Mutations in an antibody Fv directed at a Pseudomonas DUF2141 protein

The surface covered by this antibody Fv spanned several strands and their adjoining loops, with hydrophobic side chains lying among polar and charged ones. It belonged to the DUF2141 domain-containing protein of Pseudomonas sp. TTU2014-080ASC.

Target sequence: MGRQSYAGDVLVTVEGIQATATLYGALVNSTSGDWAQPALQVSRNEGETLHFADVPAGEYAIQVFQDLNGNAELDQSRRGVPLEPVGFSGNPSLFNGKPSADKARFEHGSADTQVSIRLRQPKKRN

Starting Fv: VH: QVQLVQSGAEVKKPGSSVKVSCKASGGFYFGDYISWVRQAPGQGLEWMGGILRFFRTPNYAQKFQGRVTITADESTSTAYMELSSLRSEDTAVYYCARLDYIGTKQKEIWGQGTMVTVSS VL: DIQMTQSPSTLSASVGDRVTITCRASRDISYMLAWYQQKPGKAPKLLIYLAGRLESGVPSRFSGSGSGTEFTLTISSLQPDDFATYYCQQQISTTDFTFGGGTKVEIK

In silico complex, binder last:
Amino acid sequence: MGRQSYAGDVLVTVEGIQATATLYGALVNSTSGDWAQPALQVSRNEGETLHFADVPAGEYAIQVFQDLNGNAELDQSRRGVPLEPVGFSGNPSLFNGKPSADKARFEHGSADTQVSIRLRQPKKRN
Amino acid sequence: QVQLVQSGAEVKKPGSSVKVSCKASGGFYFGDYISWVRQAPGQGLEWMGGILRFFRTPNYAQKFQGRVTITADESTSTAYMELSSLRSEDTAVYYCARLDYIGTKQKEIWGQGTMVTVSS
Amino acid sequence: DIQMTQSPSTLSASVGDRVTITCRASRDISYMLAWYQQKPGKAPKLLIYLAGRLESGVPSRFSGSGSGTEFTLTISSLQPDDFATYYCQQQISTTDFTFGGGTKVEIK
């Protein structure tokens, strides 16, 4: 536990769930702004929360989706528009589409961090 | 027990293409990132690119942009790396690697490597 | 593009020695650094991730430290199995996850 015992958890509460389906989340370093990178952690749950354990202090971003068809992938249109419910840490505006990772940035210190993420429902499915 | 098994060694002529496969014996999981790394004889490791299954959007190292294509086939649990317009400098061992992010612990596994020799 | 400079490039040591390998990034990469071990003819093996976290199954004589631009891999008491080449890799840049040039640890 030494110095690493000062790394707290990141606890996500997901709001706006309208269908029963598995939640998936990816925790990434927010510096690059690009989501298509190896995540520090991924998490999944059949309920309304996600848990990322023992996260070092830093700046991060979280992307969440509900996997409505059970294929463990975020279904998207050819233009990259999500076809499943999605949400992002910081609840940034989705007016201009998917935000870059730096727009979803939040700070995490040595203690546990609580993050509330609201799902945006796709117009075509729910 | 999960293993990454790569396709066999290949000998190619300059200007051609090679496609190396990487099959996950236990299947792919949500959050898996498949990375491709090469190593020329006597040289260090060089990252080429990777693909996050989650988004199906690959990243490529700038050096290989335009020559490399990385894909994944969920139905066969196989990732592919295709390198086109081959040159003698592309002679190397090509590795795939996978991180399993399901759960809370990072676990990385590597394929055995595929020797690709480019000669006239 | 982030340059990773390892030093030394070659290191001679005896069993029991404390070995220290340094990796320097051309810009701040926070703690987003991994250390790999590679033996001839074999794939690389992850030792340390997130600068200081030990991968499962890796002996506790291996440790990592540092953040920002300076990182260190330490082997507290070198064992015969530890003669290998070691690479650092930055994992912060999505356009290039650059490796260091490597450090070969040889028997003295």
């Amino acid at each position: 536990m030494g110095r690493q015992s000062y790394a707290g958890d990141v606890l996500v509460t997901v709001e706006g769930i309208q269908a029963t389906a598995t939640l998936y989340g990816a925790l990434v370093n927010s510096t690059s702004g690009d989501w298509a990178q190896p995540a520090l952690q991924v998490s999944r749950n059949e309920g309304e929360t996600l848990h990322f354990a023992d996260v070092p202090a830093g700046e991060y971003a979280i992307q969440v989706f509900q996997d409505l068809n059970g294929n463990a992938e975020l279904d998207q249109s050819r233009r990259g528009v999500p076809l499943e419910p999605v949400g992002f840490s910081g609840n940034p505006s989705l007016f201009n589409g998917k935000p870059s990772a730096d727009k979803a940035r939040f700070e995490h210190g040595s203690a546990d961090t609580q993050v509330s993420i609201r799902l945006r429902q796709p117009k075509k499915r729910n | 027990q999960v293993q990454l098994v790569q396709s066999g060694a290949e000998v190619k002529k300059p200007g051609s293409s090679v496609k190396v496969s990487c099959k996950a014996s236990g299947g792919f999981y949500f959050g898996d990132y498949i990375s491709w790394v090469r190593q020329a004889p006597g040289q260090g490791l060089e990252w080429m690119g990777g693909i996050l299954r989650f988004f199906r959007t690959p990243n490529y190292a700038q050096k290989f942009q335009g020559r490399v294509t990385i894909t994944a086939d969920e139905s066969t649990s196989t990732a592919y790396m295709e390198l086109s317009s081959l040159r003698s400098e592309d002679t190397a061992v090509y590795y795939c690697a996978r991180l399993d992010y399901i759960g809370t612990k990072q676990k990385e596994i590597w394929g055995q490597g595929t020797m690709v020799t480019v000669s006239s | 593009d982030i340059q990773m400079t390892q030093s030394p490039s070659t290191l001679s040591a005896s069993v029991g020695d404390r070995v220290t390998i340094t990796c320097r990034a051309s810009r701040d990469i926070s703690y987003m650094l991994a250390w790999y071990q590679q033996k001839p003819g074999k794939a690389p093996k992850l030792l340390i991730y997130l600068a200081g976290r030990l991968e499962s199954g890796v002996p506790s004589r291996f440790s990592g430290s540092g953040s920002g631009t300076e990182f260190t891999l330490t082997i507290s008491s070198l064992q015969p199995d530890d003669f290998a080449t070691y690479y650092c890799q930055q994992q912060i840049s999505t356009t290039d996850f650059t490796f260091g040039g490597g450090t070969k640890v040889e028997i003295k």

All structures were predicted, and every outcome was computed from their interfaces rather than measured. Numbering is sequential along each chain; antibody residues are marked heavy or light, and unmarked residues are the target's. Each variant was made from, and compared with, the best design so far, called the parent sequence.

The first variant, light Y31I + light M32I, replaced a tyrosine that lay against P56 and hydrogen-bonded to Y60, and a methionine that rested on L40. The pair was predicted to be tolerated, and the parent sequence was kept. Light I31 still met P56, while light I32 only grazed N29, suggesting that the bond to Y60 was dispensable.

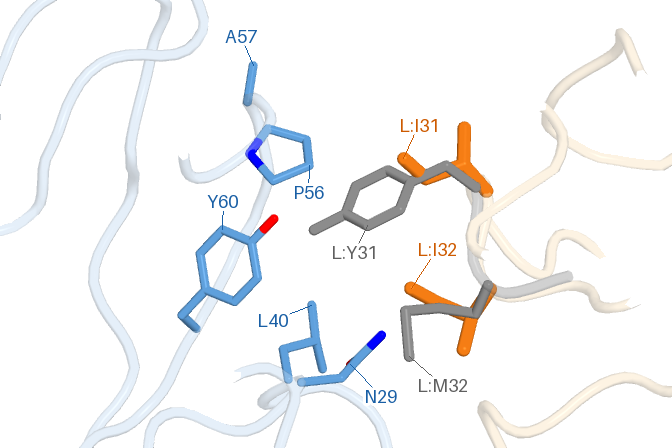
Light Y31I + light M32I near N29, L40, P56 and Y60, with old side chains gray, new ones orange and target residues blue. These views use one predicted model apiece and draw its polar contacts as dashes; the description keeps to bonds found in a majority of the models.

In heavy F54M + heavy T57D + light Y31F + light M32Y, the old heavy phenylalanine had touched A26 and F65, the threonine A36, and the light pair P56, Y60 and L40. This variant came out ahead in the prediction and became the parent sequence. Heavy M54 contacted Y24, V42 and F65 and made a backbone hydrogen bond with L74, while heavy D57 formed a salt bridge with K98. Light F31 kept P56, and light Y32 met N29. The flexible methionine and the new charge pair plausibly helped, though neither was tested alone.

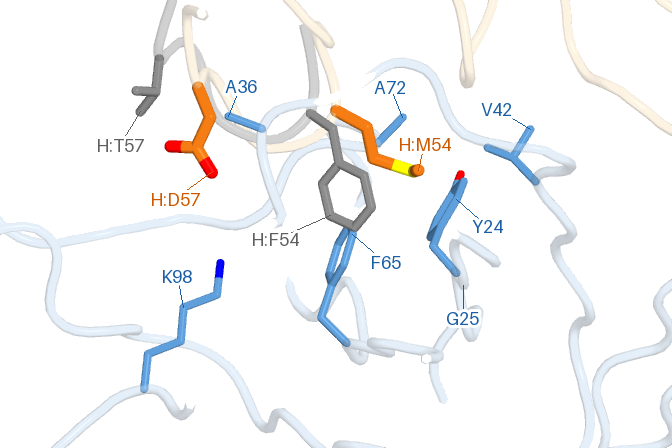
Heavy F54M + heavy T57D with Y24, V42, F65 and K98.

Heavy F30Y + heavy N59I altered a ring lying across Y24, V42, S43 and R44, and an asparagine hydrogen-bonded to the A36 backbone. The variant scored level with the parent sequence and was not adopted. Tyrosine preserved the ring's contacts, and isoleucine still touched A36 without the apparently expendable bond.

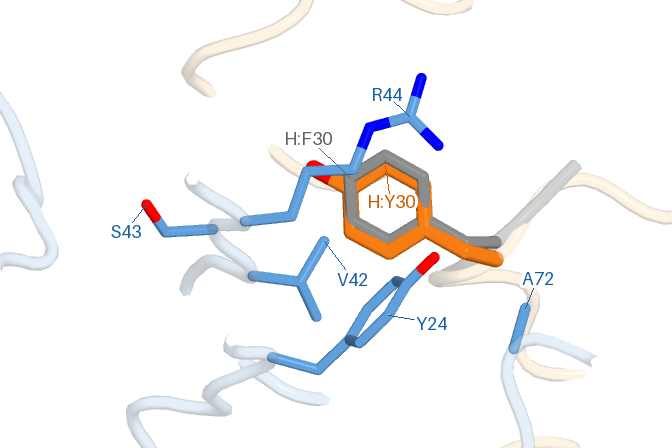
Heavy F30Y against Y24, V42, S43 and R44.

Light F31Y + light S93V changed the ring on P56 and a serine with no steady partner. The result was inferior by the score. The bond to Y60 returned and the valine brushed S32, but heavy Y101 lost A39 and L40, which may have outweighed those gains.

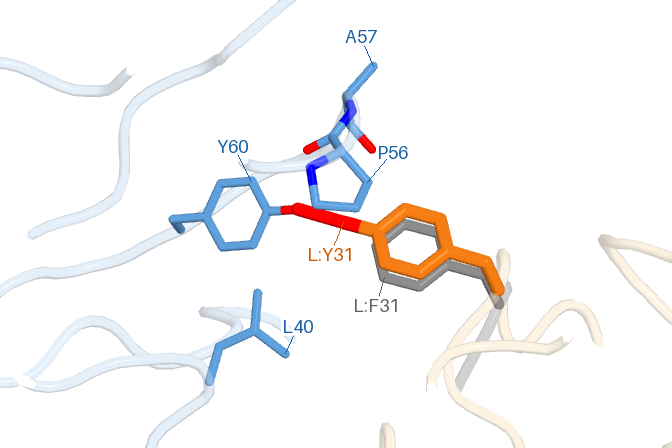
Light F31Y beside P56 and Y60.

Next came heavy M54A + heavy F55M + heavy N59T + light I92V. The methionine had touched Y24, V42 and F65, the phenylalanine Q63, F65, L74 and Q76, the asparagine A36, and the isoleucine, faintly, N29 and T31. The set was predicted to be severely damaging. No reliable complex emerged, perhaps because heavy CDR-H2 had lost too much hydrophobic bulk around F65.

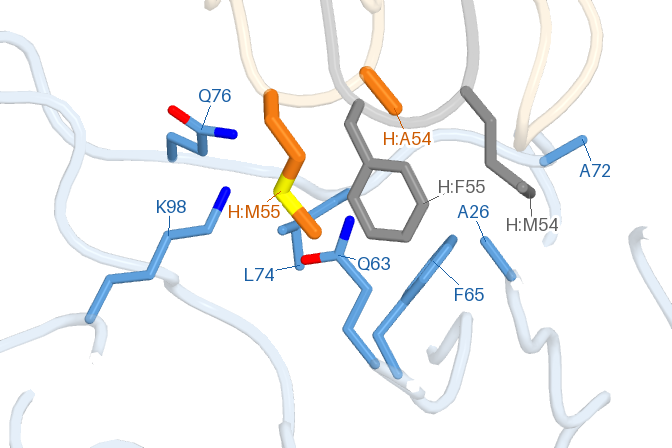
Heavy M54A + heavy F55M near Q63, F65 and L74.

Heavy F55E + heavy R56Y + heavy I102Y + light F31Y replaced the same phenylalanine, an arginine paired with E73, an isoleucine without steady contacts and the ring on P56. It scored far below the parent sequence and could not be placed confidently. A carboxylate beside F65 and L74 was probably costly to bury, and the arginine's charge was also gone.

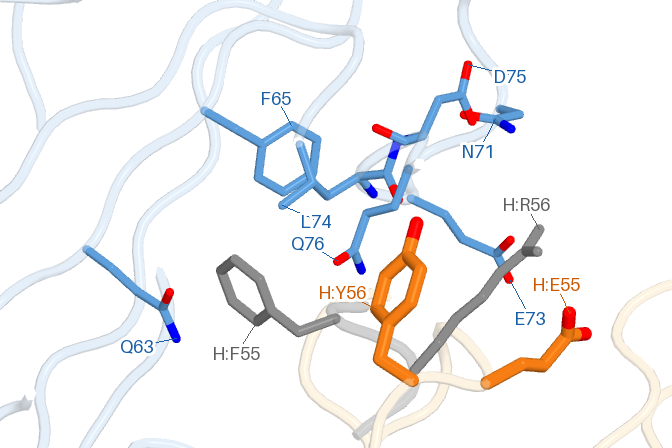
Heavy F55E + heavy R56Y, overlaid on the parent pose, near Q63, F65, E73 and L74.

Heavy F30K + light Y32W exchanged the ring spanning Y24 and V42 to R44, and the tyrosine on N29. These mutations were predicted to weaken binding. Although the tryptophan added L40 and Y60, the lysine met only A72, so leaving the strand surface uncovered was the likelier cause.

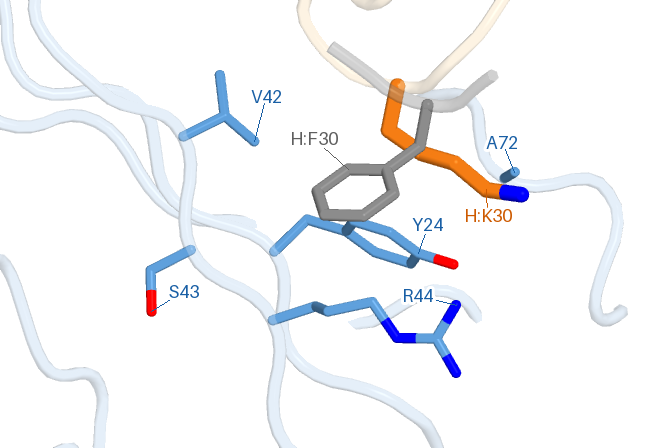
Heavy F30K with Y24, V42, R44 and A72.

Heavy F30K + heavy R53L removed that heavy-chain ring together with an arginine salt-bridged to E73. The variant came out behind in the prediction. The lysine now paired with E73, which the leucine scarcely reached, but this substitute bridge apparently could not repay the lost aromatic packing.

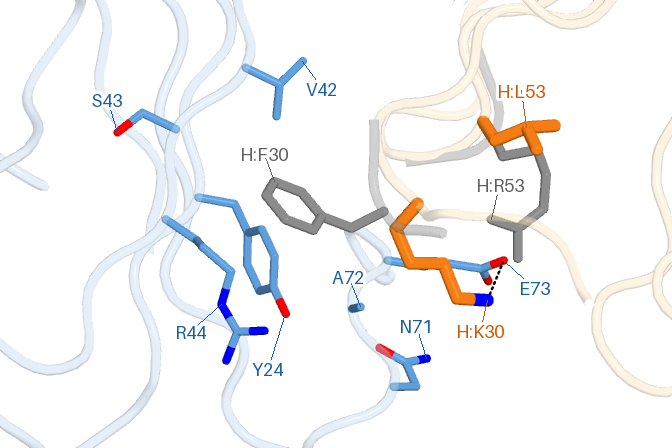
Heavy F30K + heavy R53L with Y24, V42, A72 and E73.

Heavy F30L + heavy F55T + heavy R56K + light T94I changed the rings on Y24 and F65, an arginine paired with E73, and a threonine on S32. It was far inferior by the score. With no dependable model of the complex, the loss of both rings was only a plausible explanation.

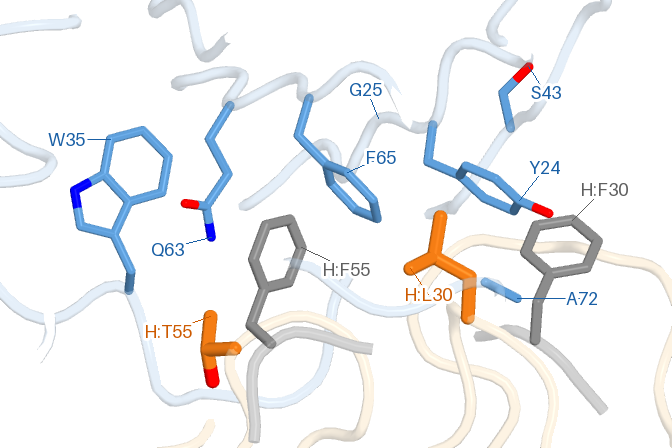
Heavy F30L + heavy F55T, overlaid on the parent pose, near Y24, Q63 and F65.

In heavy F30V + heavy L52I + light F31H + light F97I, the original residues had respectively covered the Y24 patch, grazed Q37, and rested on P56 and P38. Binding was predicted to weaken greatly. Heavy V30 touched Y24 and A72 but lost V42 to R44; heavy I52 only skimmed A39, as light H31 did A57, while light I97 kept P38. Reduced hydrophobic coverage by both chains probably contributed.

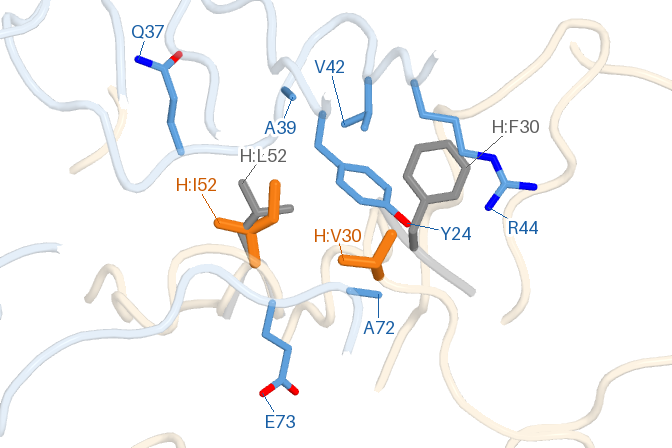
Heavy F30V + heavy L52I near Y24, Q37, A39 and V42.

Heavy Y29F + heavy Q106W altered two residues without steady target contacts. The pair was predicted to be advantageous and was carried forward. Heavy F29 remained uninvolved, but heavy W106 hydrogen-bonded to the L40 backbone, heavy Y101 bonded to that of A39, and heavy T104 met Q41. The tryptophan may have settled CDR-H3 against this stretch, although it was not tested separately.

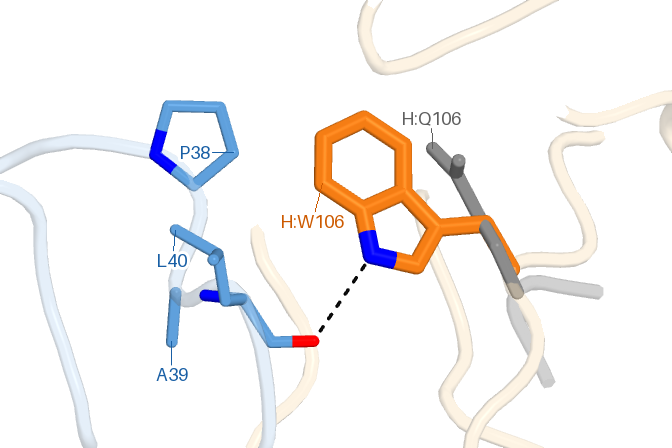
Heavy Q106W beside P38, A39 and L40.

Heavy F30S + heavy L52A + light L50D + light F97L replaced the ring on Y24, a leucine loosely touching A26, W35, Q37 and Q63, a leucine on L40, and a ring on Q37 and P38. The variant fell far behind in the prediction and gave no trustworthy pose. Smaller side chains, and a charge facing L40, likely suited these largely nonpolar contacts poorly.

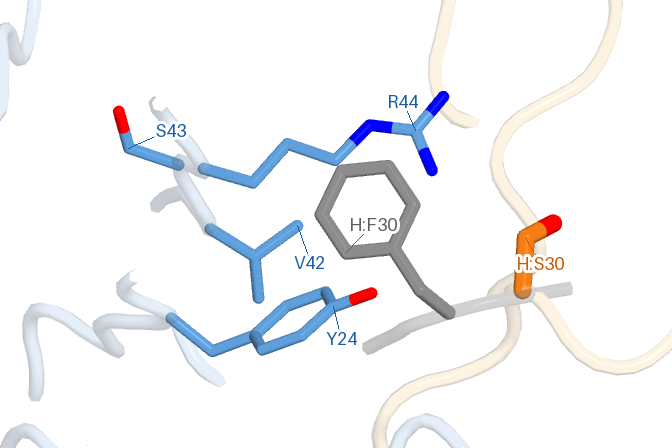
Heavy F30S, overlaid on the parent pose, with Y24, V42, S43 and R44.

Heavy M54V + heavy F55I changed neighbours that together had contacted Y24 to A26, Q63 to F65, and L74. It scored far below the parent sequence. The valine merely brushed L74, and the isoleucine lay on W35. Neither met F65, suggesting that hydrophobicity was insufficient without the necessary reach and shape.

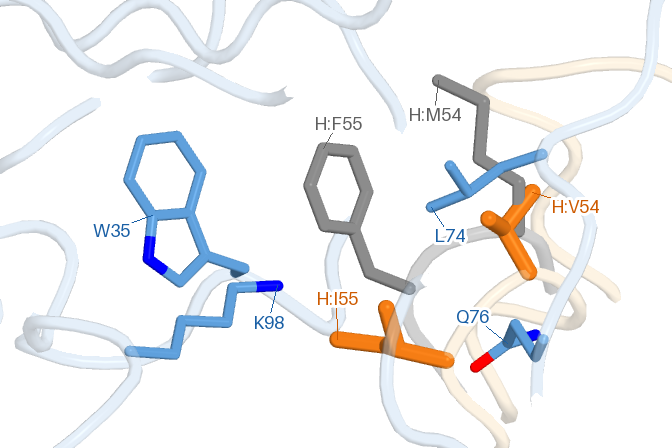
Heavy M54V + heavy F55I near W35, L74 and Q76, with the parent overlaid on the new pose.

Heavy G31P + heavy L52Y replaced a glycine in faint contact with V42 and the loosely held leucine near A26 and Q37. This combination was predicted to be highly damaging. The proline settled on V42, the tyrosine made only glancing contacts, and heavy E74 lost its packing on E73. These shifts explained little; strain within the loops was possible.

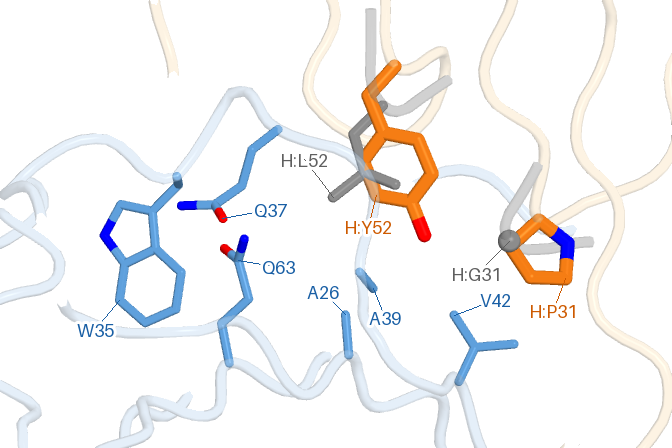
Heavy G31P + heavy L52Y near A26, Q37, A39 and V42.

Heavy P58T + light I92F changed a proline that grazed A36 and an isoleucine on T31. Superior by the score, it became the parent sequence. Light F92 kept T31 and gained a backbone hydrogen bond to N29, while heavy T58 only skimmed D34 and A36. Heavy D57 also gained W35, heavy W106 gained P38 and light F31 gained L40, so the benefit may have been a closer overall fit.

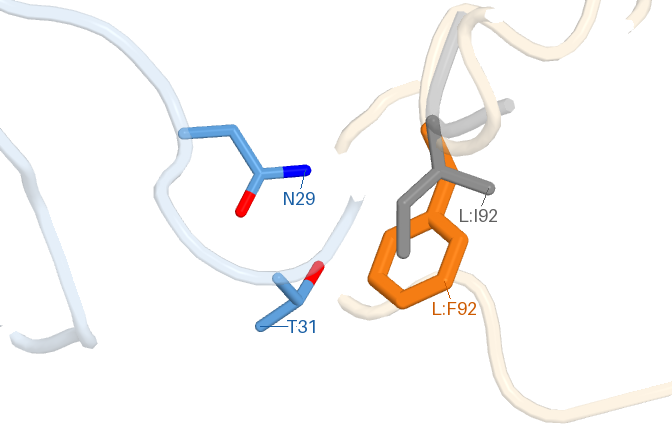
Light I92F beside N29 and T31.

Heavy R53N + heavy T58N altered an arginine by then only brushing E73, and the threonine near D34 and A36. The pair was predicted to weaken binding sharply. The asparagines kept faint contacts with E73 and A36, and heavy W106 lost P38, changes too modest to explain the drop.

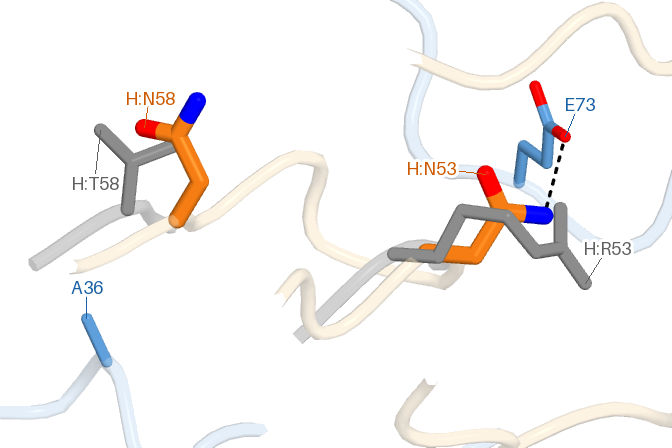
Heavy R53N + heavy T58N with A36 and E73.

Heavy G31S + heavy D57L replaced the glycine near V42 and an aspartate that touched W35 and A36, hydrogen-bonded to Q63 and paired with K98. It came out far behind in the prediction. The serine still grazed V42, and the leucine kept its packing but lost both polar partners. Heavy F55 also lost its bond to Q76, and heavy L99 its contact with P38. The missing carboxylate was a likely cause, though losing glycine's flexibility could have contributed.

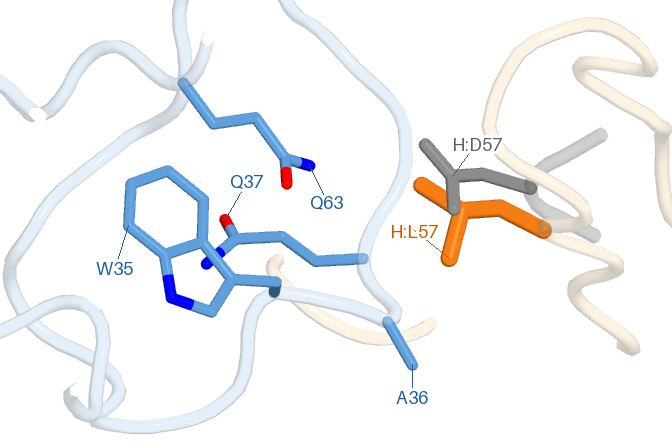
Heavy D57L near W35, A36 and Q63, with the parent overlaid on the new pose.

The best design scored far above the start and had a confidently predicted interface. It carried Y29F + F54M + T57D + P58T + Q106W in the heavy chain and Y31F + M32Y + I92F in the light chain.

Final Fv: VH: QVQLVQSGAEVKKPGSSVKVSCKASGGFFFGDYISWVRQAPGQGLEWMGGILRMFRDTNYAQKFQGRVTITADESTSTAYMELSSLRSEDTAVYYCARLDYIGTKWKEIWGQGTMVTVSS VL: DIQMTQSPSTLSASVGDRVTITCRASRDISFYLAWYQQKPGKAPKLLIYLAGRLESGVPSRFSGSGSGTEFTLTISSLQPDDFATYYCQQQFSTTDFTFGGGTKVEIK

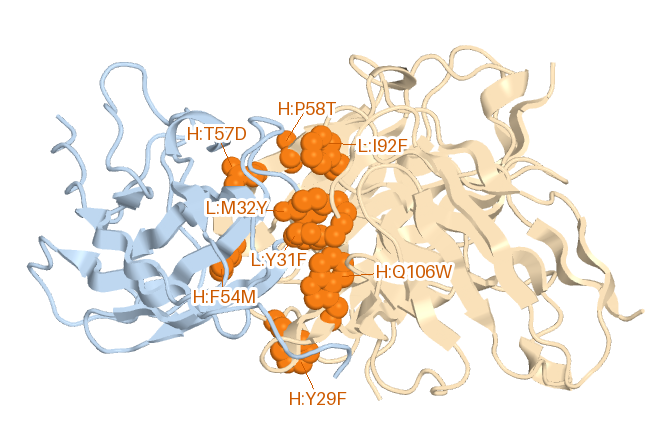
The final complex, with the target pale blue, the binder pale orange and side chains differing from the start as orange spheres.

The predictions favored aromatic rings at heavy 30, over Y24 and V42, and at heavy 55, against F65, with a long hydrophobic neighbour at heavy 54. Around these they favored complementary charges, heavy D57 facing K98 and heavy R56 facing E73, and heavy Y101 and heavy W106 bonding to the backbone of A39 and L40. The preferred light chain had aromatics at 31, 32, 92 and 97, and a leucine at 50 against L40. Although mutations always came in groups, the predictions argued against small, beta-branched or charged replacements for the heavy 30 and 55 rings, and against disturbing heavy G31, heavy L52 or heavy R53, however slight their contacts appeared.